Designing a minibinder against a MarR family regulator

How can a small protein grip a surface that is greasy in one place and charged in the next? The site on this DNA-binding MarR family transcriptional regulator from Actinomycetes mixes hydrophobic side chains, acidic and basic groups, and exposed backbone. A binder has to cover the first without leaving the others short of polar partners. All structures and outcomes described here come from computation, and none has been measured.

Target sequence: MTEHRDRVAELLADWRAQYPEALAPTSELAKRIIVLAADLDEASRRILPDFDLTVAEFQILVALRRSPPPHRLKPNELSSSLLMSSGGTSNVTNELVGRRLVEREDDPDDRRSSWVRLTEEGARLAERAVRASTAAHSDVFAGAADEDVRVATDALRRLSAAVEAPRQPTPPPARATRPQSVT

Starting minibinder, 69 residues: GIGAEDVEAIVERLIPYRFLFPDDDEFIRYVRRRLGEQFGGGFDDEDYSDEEIRRFIRRARRRSRFYVD

Computed backbone of the complex, before any changes:
């Protein structure tokens, strides 16, 4: 393999040369986050065929395993967790039921809906797949120094907090006019 | 099977990655791969032409903060 090429740096250099107005102070950060997210996502996706799982199936199993015992959720909770339609969630859930990894359970307090619950086999599979996924994510950073990982974690925690914080009103400048809206 | 709204939702989530590909044709191939990985047999490549995928991409780009006209 040739020496690592920094595709983000190259892309930014091209924009700086051809149209620097396309860049903002946060542009490099945004692109580096996106590239790392893609690397992590690919790493976890690569292990799923070893478990005969699609990504959607894995996501349902993870959501259920993460919930408190007996590891069950309503279909709308699964849809929200997966950012999927109710029809799509139902289709994937039916596949998992057919594989006996989950099962539907009547809710005596709500006859119009049922729980989706992890089976014992589903729980064992979910646990193995989650461990493999975690190992795959760790391998993405195998070449990084522990200190760099810690520093990046601390920085990202602070950025996440800033993004989640309620917006502080900025005092208007004296006699300033409102900028025109751009659509 | 998996409907258009779930396909389009996946396309929307992939728009931030568009800059990693030299052109739309390579991105469409990536999108199809990601749809297959996401849904397995619930997604059939033949249900959606390249042109339909391009339309989903164009719509998603207009709604995304990452699109460039």
């Amino acid at each position: 393999m040739t020496e690592h090429r920094d595709r983000v740096a190259e892309l930014l250099a091209d924009w700086r040369a051809q149209y620097p107005e396309a860049l903002a102070p946060t542009s490099e950060l945004a692109k580096r986050i996106i590239v790392l997210a893609a690397d992590l996502d690919e790493a976890s996706r690569r292990i799923l065929p070893d478990f005969d799982l699609t990504v959607a199936e894995f996501q349902i199993l993870v959501a259920l395993r993460r919930s408190p015992p007996p590891h069950r959720l309503k279909p709308n909770e699964l849809s929200s967790s997966l950012l999927m339609s109710s029809g799509g969630t139902s289709n994937v859930t039916n596949e998992l039921v057919g594989r006996r990894l989950v099962e539907r359970e009547d809710d005596p307090d709500d006859r119009r809906s049922s729980w989706v619950r992890l089976t014992e086999e589903g729980a064992r599979l979910a646990e193995r797949a989650v461990r493999a996924s975690t190992a795959a994510h760790s391998d993405v950073f195998a070449g990084a120094a522990d200190e760099d990982v810690r520093v990046a974690t601390d920085a990202l925690r602070r950025l996440s907090a800033a993004v989640e914080a309620p917006r502080q009103p900025t005092p208007p400048p004296a006699r300033a006019t409102r900028p025109q809206s751009v659509t | 099977g998996i409907g258009a709204e779930d396909v389009e939702a996946i396309v929307e989530r992939l728009i931030p990655y568009r800059f990693l590909f030299p052109d739309d044709d390579e991105f469409i191939r990536y999108v199809r791969r990601r749809l297959g990985e996401q849904f397995g047999g619930g997604f059939d490549d033949e249900d959606y032409s390249d042109e339909e995928i391009r339309r989903f991409i164009r719509r998603a780009r207009r709604r995304s903060r990452f699109y460039v006209d």

In the starting model, the binder's first helix lays P16, Y17 and F19 against a largely hydrophobic patch around target I34, while D6 hydrogen-bonds to target S85. From the second helix, R34 forms a salt bridge with target D41 and E37 forms one with target R45. Binder Q38 and F39 sit by target V55 and A56.

Each step makes one or more replacements in the parent sequence, the best design so far, and is compared with it. Replacements are always in the binder.

What does F39S do in the second helix?

Result: Predicted binding is greatly reduced. F39 rests against target A56 in the parent, whereas the serine variant has no reliable bound pose. Serine is small and polar, so the likely cost is the loss of the ring's hydrophobic cover. F39 stays.

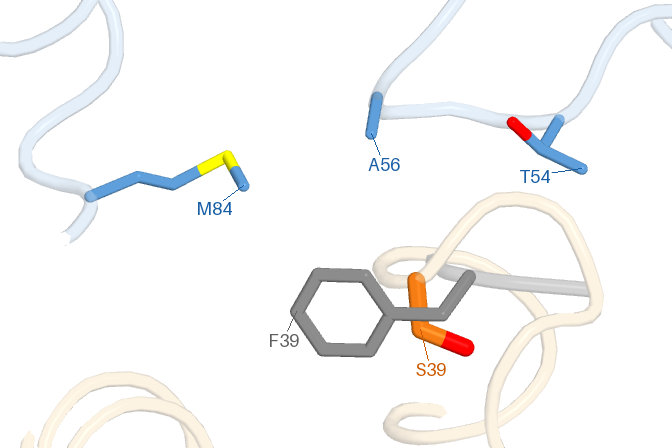
F39S near target T54, A56 and M84, with the variant laid onto the earlier pose, the old side chain gray, the new one orange and target residues blue. Each close-up shows one of several predicted models, with close polar atoms joined by dashes; some don't hold up in repeat predictions, and the text doesn't count them.

How does V68H, near the end of the third helix, fare?

Result: The variant is a better predicted binder. Neither valine nor the more polar histidine makes a lasting contact with the target, so the contacts do not explain the gain. V68H enters the parent sequence.

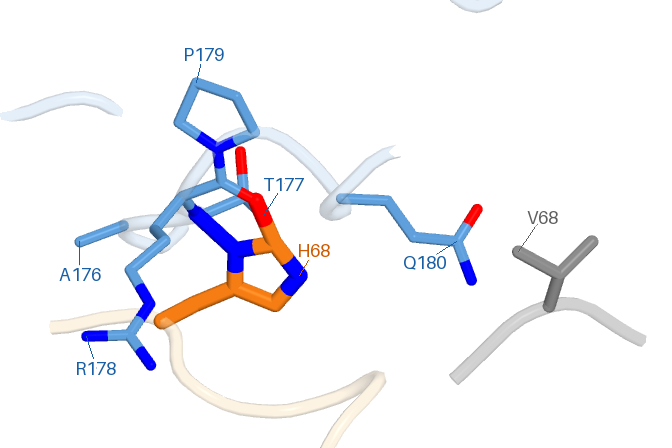
V68H with target residues A176 to Q180, the old binder laid onto the new pose.

What happens with A9S in the first helix?

Result: Predicted binding is essentially unchanged. Alanine has no consistent partner, and serine only brushes target L83. An extra hydroxyl at the rim of the interface seems to matter little, and the parent keeps A9.

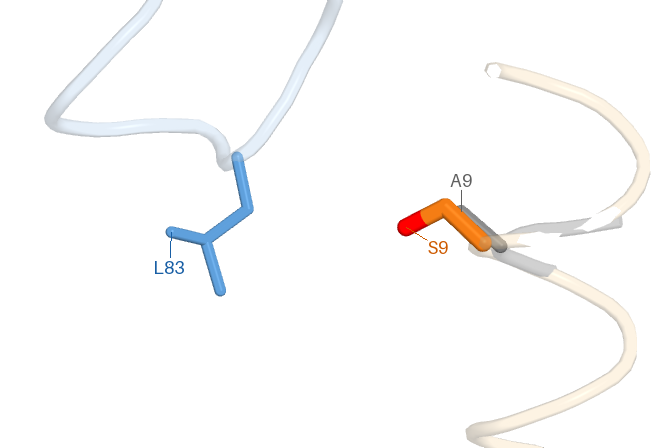
A9S beside target L83.

What about F19W in the first helix together with G40S in the loop after the second?

Result: The pair is expected to hurt badly. W19 covers the same target residues as F19: L11, K31, I34 and V35. Where G40 grazes target T54, S40 hydrogen-bonds to target E95, and binder F39 gains contact with target V92. These contacts do not account for the loss. The larger ring may fit less well, or the loop may need glycine's flexibility, but this step cannot separate the two. Neither replacement is kept.

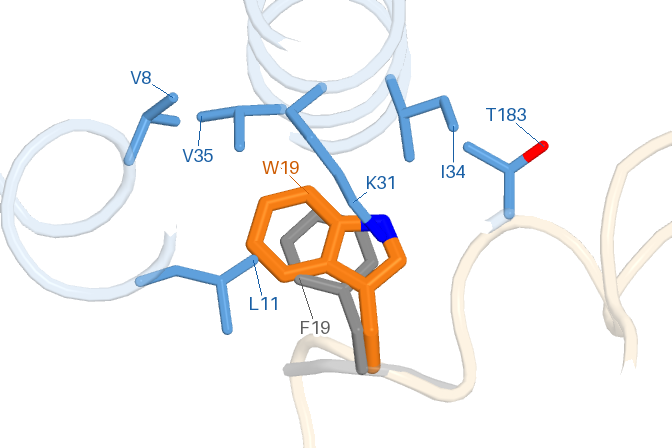
F19W among target V8, L11, K31, I34, V35 and T183.

How do P16I in the first helix and R54K in the third work out?

Result: The modelled interaction gets stronger. P16 only skims target I34 in this parent, while I16 settles against it, as suits a branched hydrocarbon meeting another. Position 54 stays positive and has no regular target contact with either side chain. Closer packing is a plausible explanation, although neither replacement is tested alone. Both are carried forward.

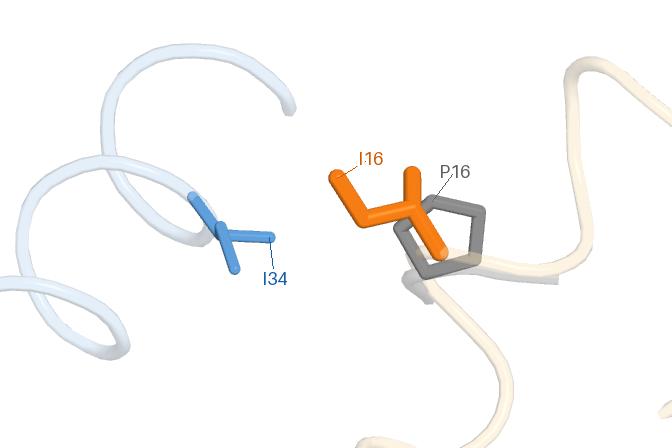
P16I beside target I34.

What does A9S do in this new parent?

Result: It leaves predicted binding about where it is. Alanine and serine each make only glancing contact with target L83, so the hydroxyl appears to add nothing useful. A9 remains.

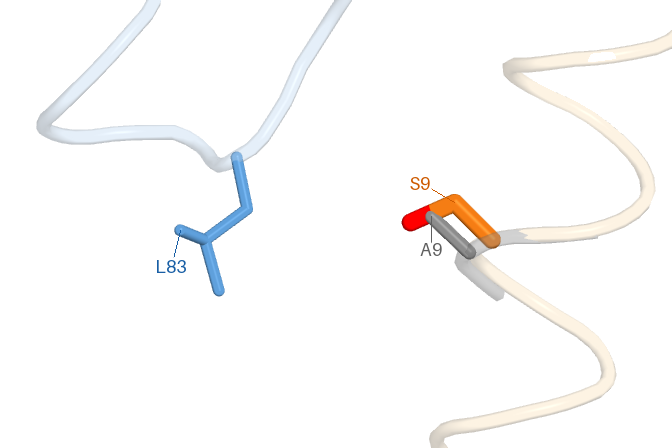
A9S and target L83.

What follows from R33N and F39D, both in the second helix?

Result: This is a far poorer predicted binder. In the parent, R33 lies near the like charge of target R45, and F39 contacts target A56 and M84. The variant cannot be placed on the target with any certainty. Removing a repulsion sounds helpful, but aspartate puts a charge where hydrophobic surfaces meet. F39D is the likelier culprit given F39S, though R33N may contribute. Both are dropped.

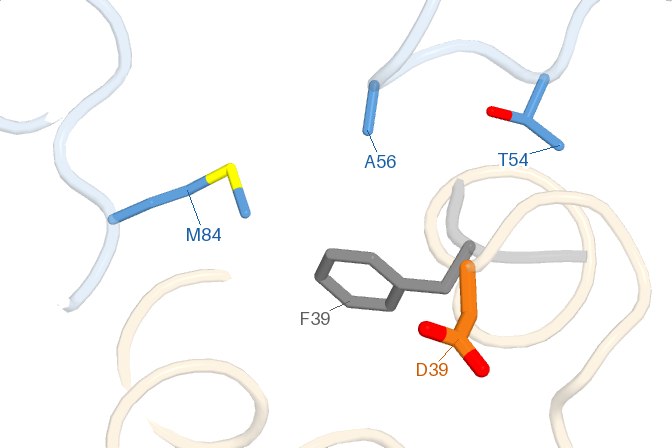
F39D near target T54, A56 and M84, with the variant laid onto the earlier pose.

How does the design respond to E37R in the second helix with F66I in the third?

Result: Predicted binding is sharply reduced. R37 keeps the backbone hydrogen bond to target V55 but loses glutamate's salt bridge with target R45. F66 lightly touches target K31, I66 has no settled partner, and binder R33 no longer lies close to target R45. The charge reversal looks the more serious change, but this pair alone cannot establish that. The parent stands.

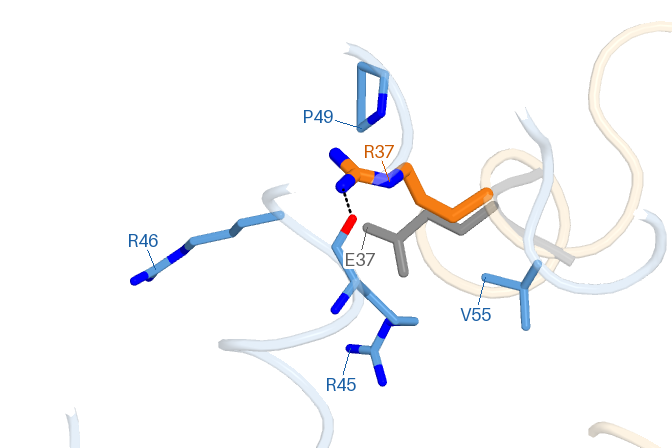
E37R with target R45, R46, P49 and V55.

What is the effect of E37Q with F39L?

Result: The modelled interaction gets much weaker. Q37 lies against target R45, hydrogen-bonds to it and keeps the backbone bond to target V55, but a neutral amide cannot form a salt bridge. L39 retains target M84 and loses A56. Hydrogen bonds from binder R13 to the target L82 backbone and from the binder Q38 backbone to target T54 also disappear. Similar shape or similar greasiness seems insufficient at one or both positions, and neither replacement is retained.

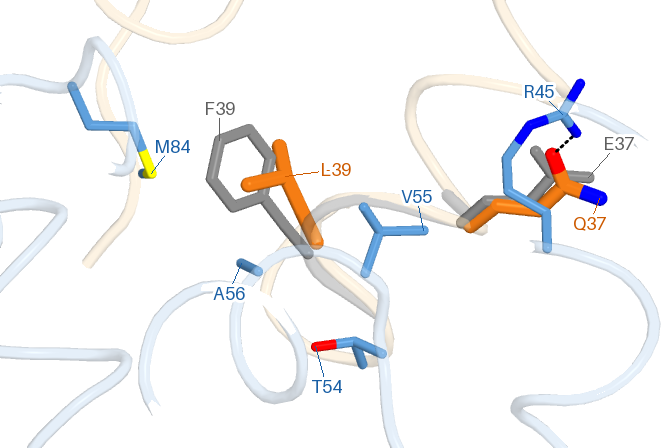
E37Q and F39L with target R45, T54, V55, A56 and M84.

What does E37R do by itself?

Result: It is predicted to diminish binding severely. R37 keeps the backbone bond to target V55 and trades the salt bridge with target R45 for one with target E42. Binder Y17 and Q38 gain hydrogen bonds to target D41 and R45, respectively. Meanwhile, binder R13 loses its bonds to the target L82 and L83 backbone, and R33 is no longer near target R45.

E37R therefore needs no help from F66I to cause a large predicted loss. The new polar contacts apparently cannot make up for the original charge pairing, and E37 stays.

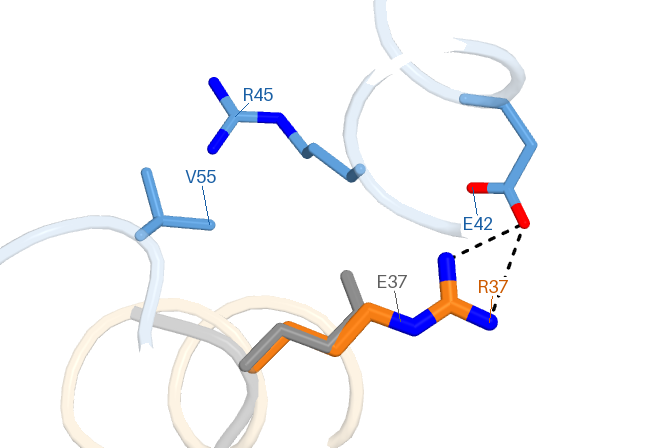
E37R with target E42, R45 and V55.

How does Q38Y, next along the helix, compare?

Result: Predicted binding is reduced. Y38 preserves the backbone hydrogen bonds to target T54 and A56 and the contact with V55, but it leans on target Q59 where glutamine hydrogen-bonds to it. Binder F39 also loses target A56, and R13 loses its bond to the target L83 backbone. The ring probably sacrifices a well-placed amide and disturbs its neighbour. Q38 is retained.

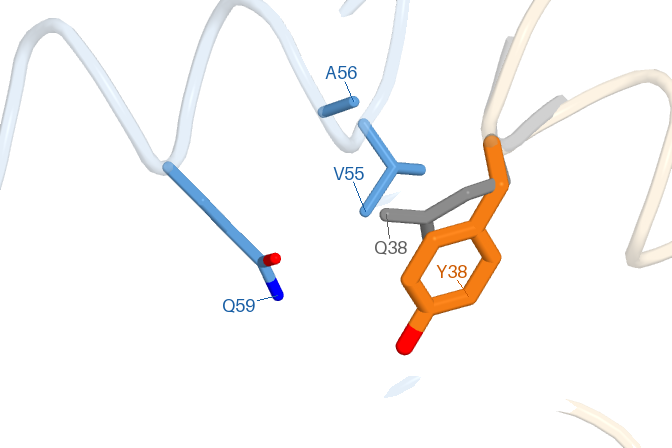
Q38Y with target V55, A56 and Q59.

What comes of D6I, early in the first helix?

Result: The replacement is expected to hurt a great deal. D6 hydrogen-bonds to both the side chain and backbone of target S85. Isoleucine still touches that serine, but its side chain cannot accept hydrogen bonds. Binder E5 loses contact with S85 too, and R13 lets go of the target L82 and L83 backbone. The aspartate appears to anchor this end of the helix, and it remains in the parent.

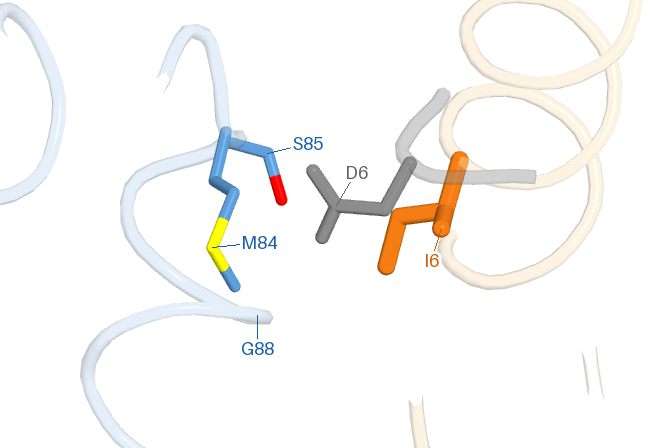
D6I with target M84, S85 and G88.

What about R13Q in the first helix with G42L in the loop after the second?

Result: Together they are predicted to boost binding. Q13 gives up arginine's hydrogen bonds to the target L82 and L83 backbone and finds no lasting substitute. L42, however, nestles against target N91, V92 and E95, where glycine has no steady contact. Leucine can cover the valine and the hydrocarbon portions of its polar neighbours, which may explain the gain, though the replacements are not tested separately. Both join the parent sequence.

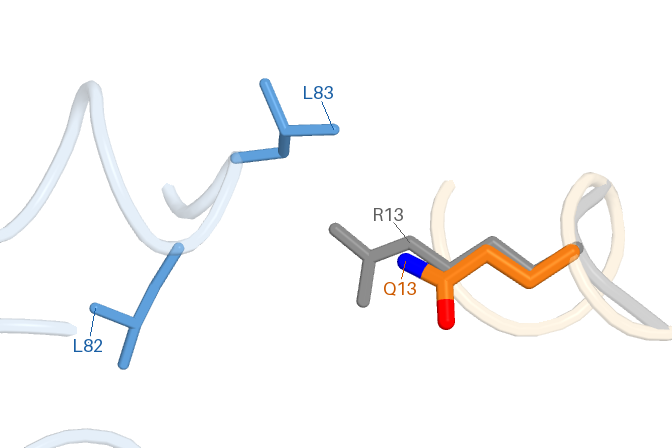
R13Q with target L82 and L83.

What does D44S do, further along that loop?

Result: Predicted binding is more or less unchanged. Neither residue engages the target consistently, so removing this negative charge probably has little bearing on the interface. D44 stays.

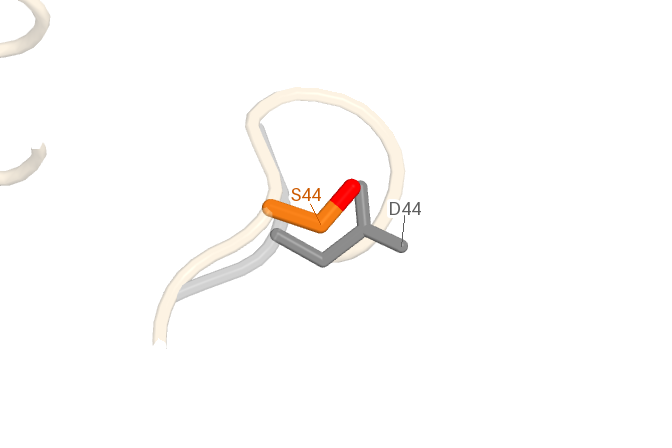
D44S, with no target residue close enough to draw.

How does A9S fare now that Q13 and L42 are present?

Result: The modelled interaction is about as strong as before. Serine now hydrogen-bonds to the backbone of target L83, which alanine only grazes. A bond at the rim may do little more than replace one to water. The parent keeps alanine.

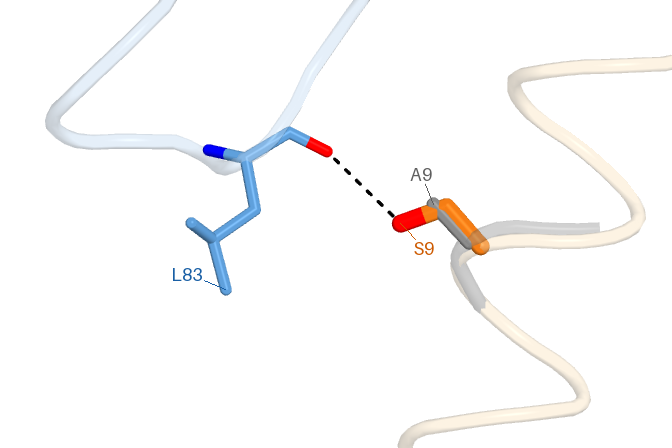
A9S next to target L83.

What happens with F21Y, in the loop after the first helix?

Result: It is expected neither to help nor to hurt appreciably. Neither ring has a persistent target contact, leaving the added hydroxyl with no evident job at the interface. F21 remains.

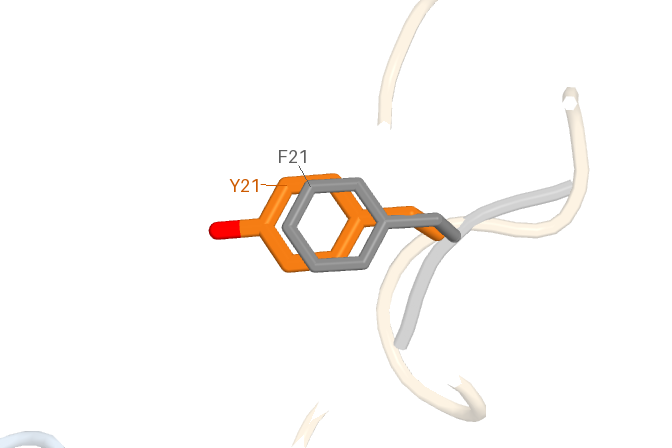
F21Y, with no target residue near enough to show.

What do R33Y and E37Y do together in the second helix?

Result: The variant is a poorer predicted binder. In place of arginine's like-charge encounter with target R45, Y33 rests on target E42 and hydrogen-bonds to E42 and R46. Y37 lies against target R45 and P49 and keeps the backbone bond to V55, but the salt bridge is gone. As with the other replacements of E37, the missing negative charge is a plausible cause. The new contacts may soften the loss, although their share is unknown. Neither tyrosine is kept.

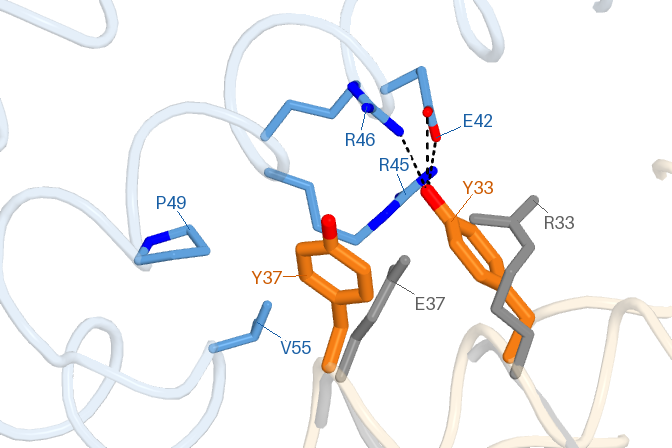
E37Y and R33Y with target E42, R45, R46, P49 and V55.

How does Y30E, earlier in the second helix, turn out?

Result: Predicted binding barely moves. Y30 just brushes target R45, and E30 forms no stable contact. Adding an acid in the neighbourhood of an arginine evidently does not guarantee a salt bridge. Y30 stays.

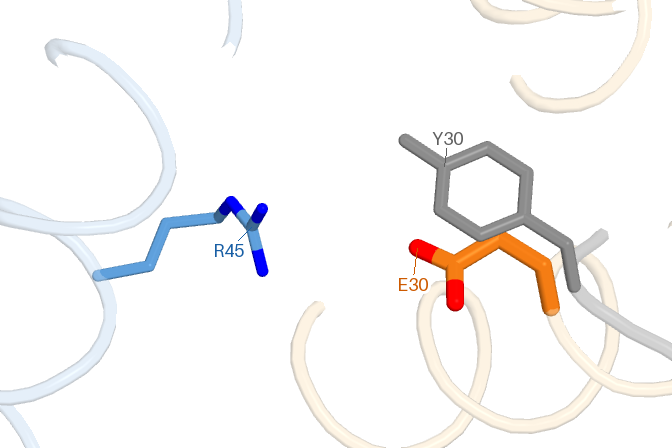
Y30E near target R45.

The best design overall carries R13Q, P16I, G42L, R54K and V68H. It is a far better predicted binder than the starting design, and its interface is modelled with confidence.

Final sequence: GIGAEDVEAIVEQLIIYRFLFPDDDEFIRYVRRRLGEQFGGLFDDEDYSDEEIKRFIRRARRRSRFYHD

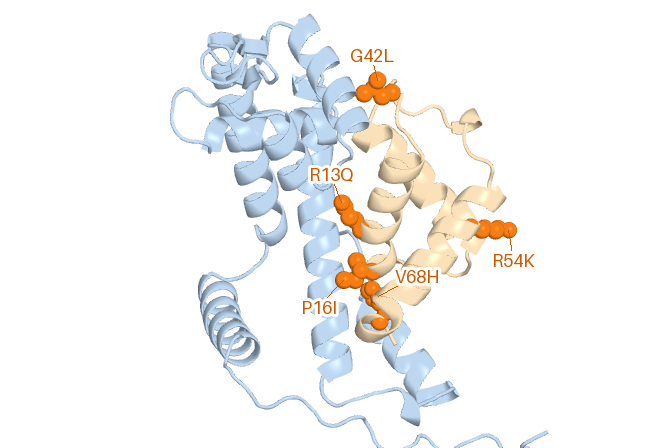
The final complex, with the target pale blue, the binder pale orange and the side chains that differ from the start as orange spheres.

So what does this target want? The predictions favor polar side chains matched to particular partners: aspartate at binder position 6 for target S85, glutamate at 37 for target R45, and glutamine at 38 for target Q59, with the backbone at 37 and 38 bonded to target T54, V55 and A56. Binder R34 also pairs with target D41, though it is never varied.

Around these, the predictions favor hydrophobic cover: phenylalanine at binder position 39 on target A56 and M84, and I16, Y17 and F19 on the patch around target I34. Leucine at 42 extends that cover to target V92. The support for I16 and L42 comes from paired replacements, and the predicted benefit of H68 has no clear contact behind it. Positions 9, 21, 30 and 44 tolerate the replacements tried.

The models argue against a small polar or charged residue at 39, loss of the negative charge at 37, a hydrocarbon at 6, tyrosine at 38, and F19W combined with G40S. On this surface, extra contacts do not appear to compensate for losing a well-matched one.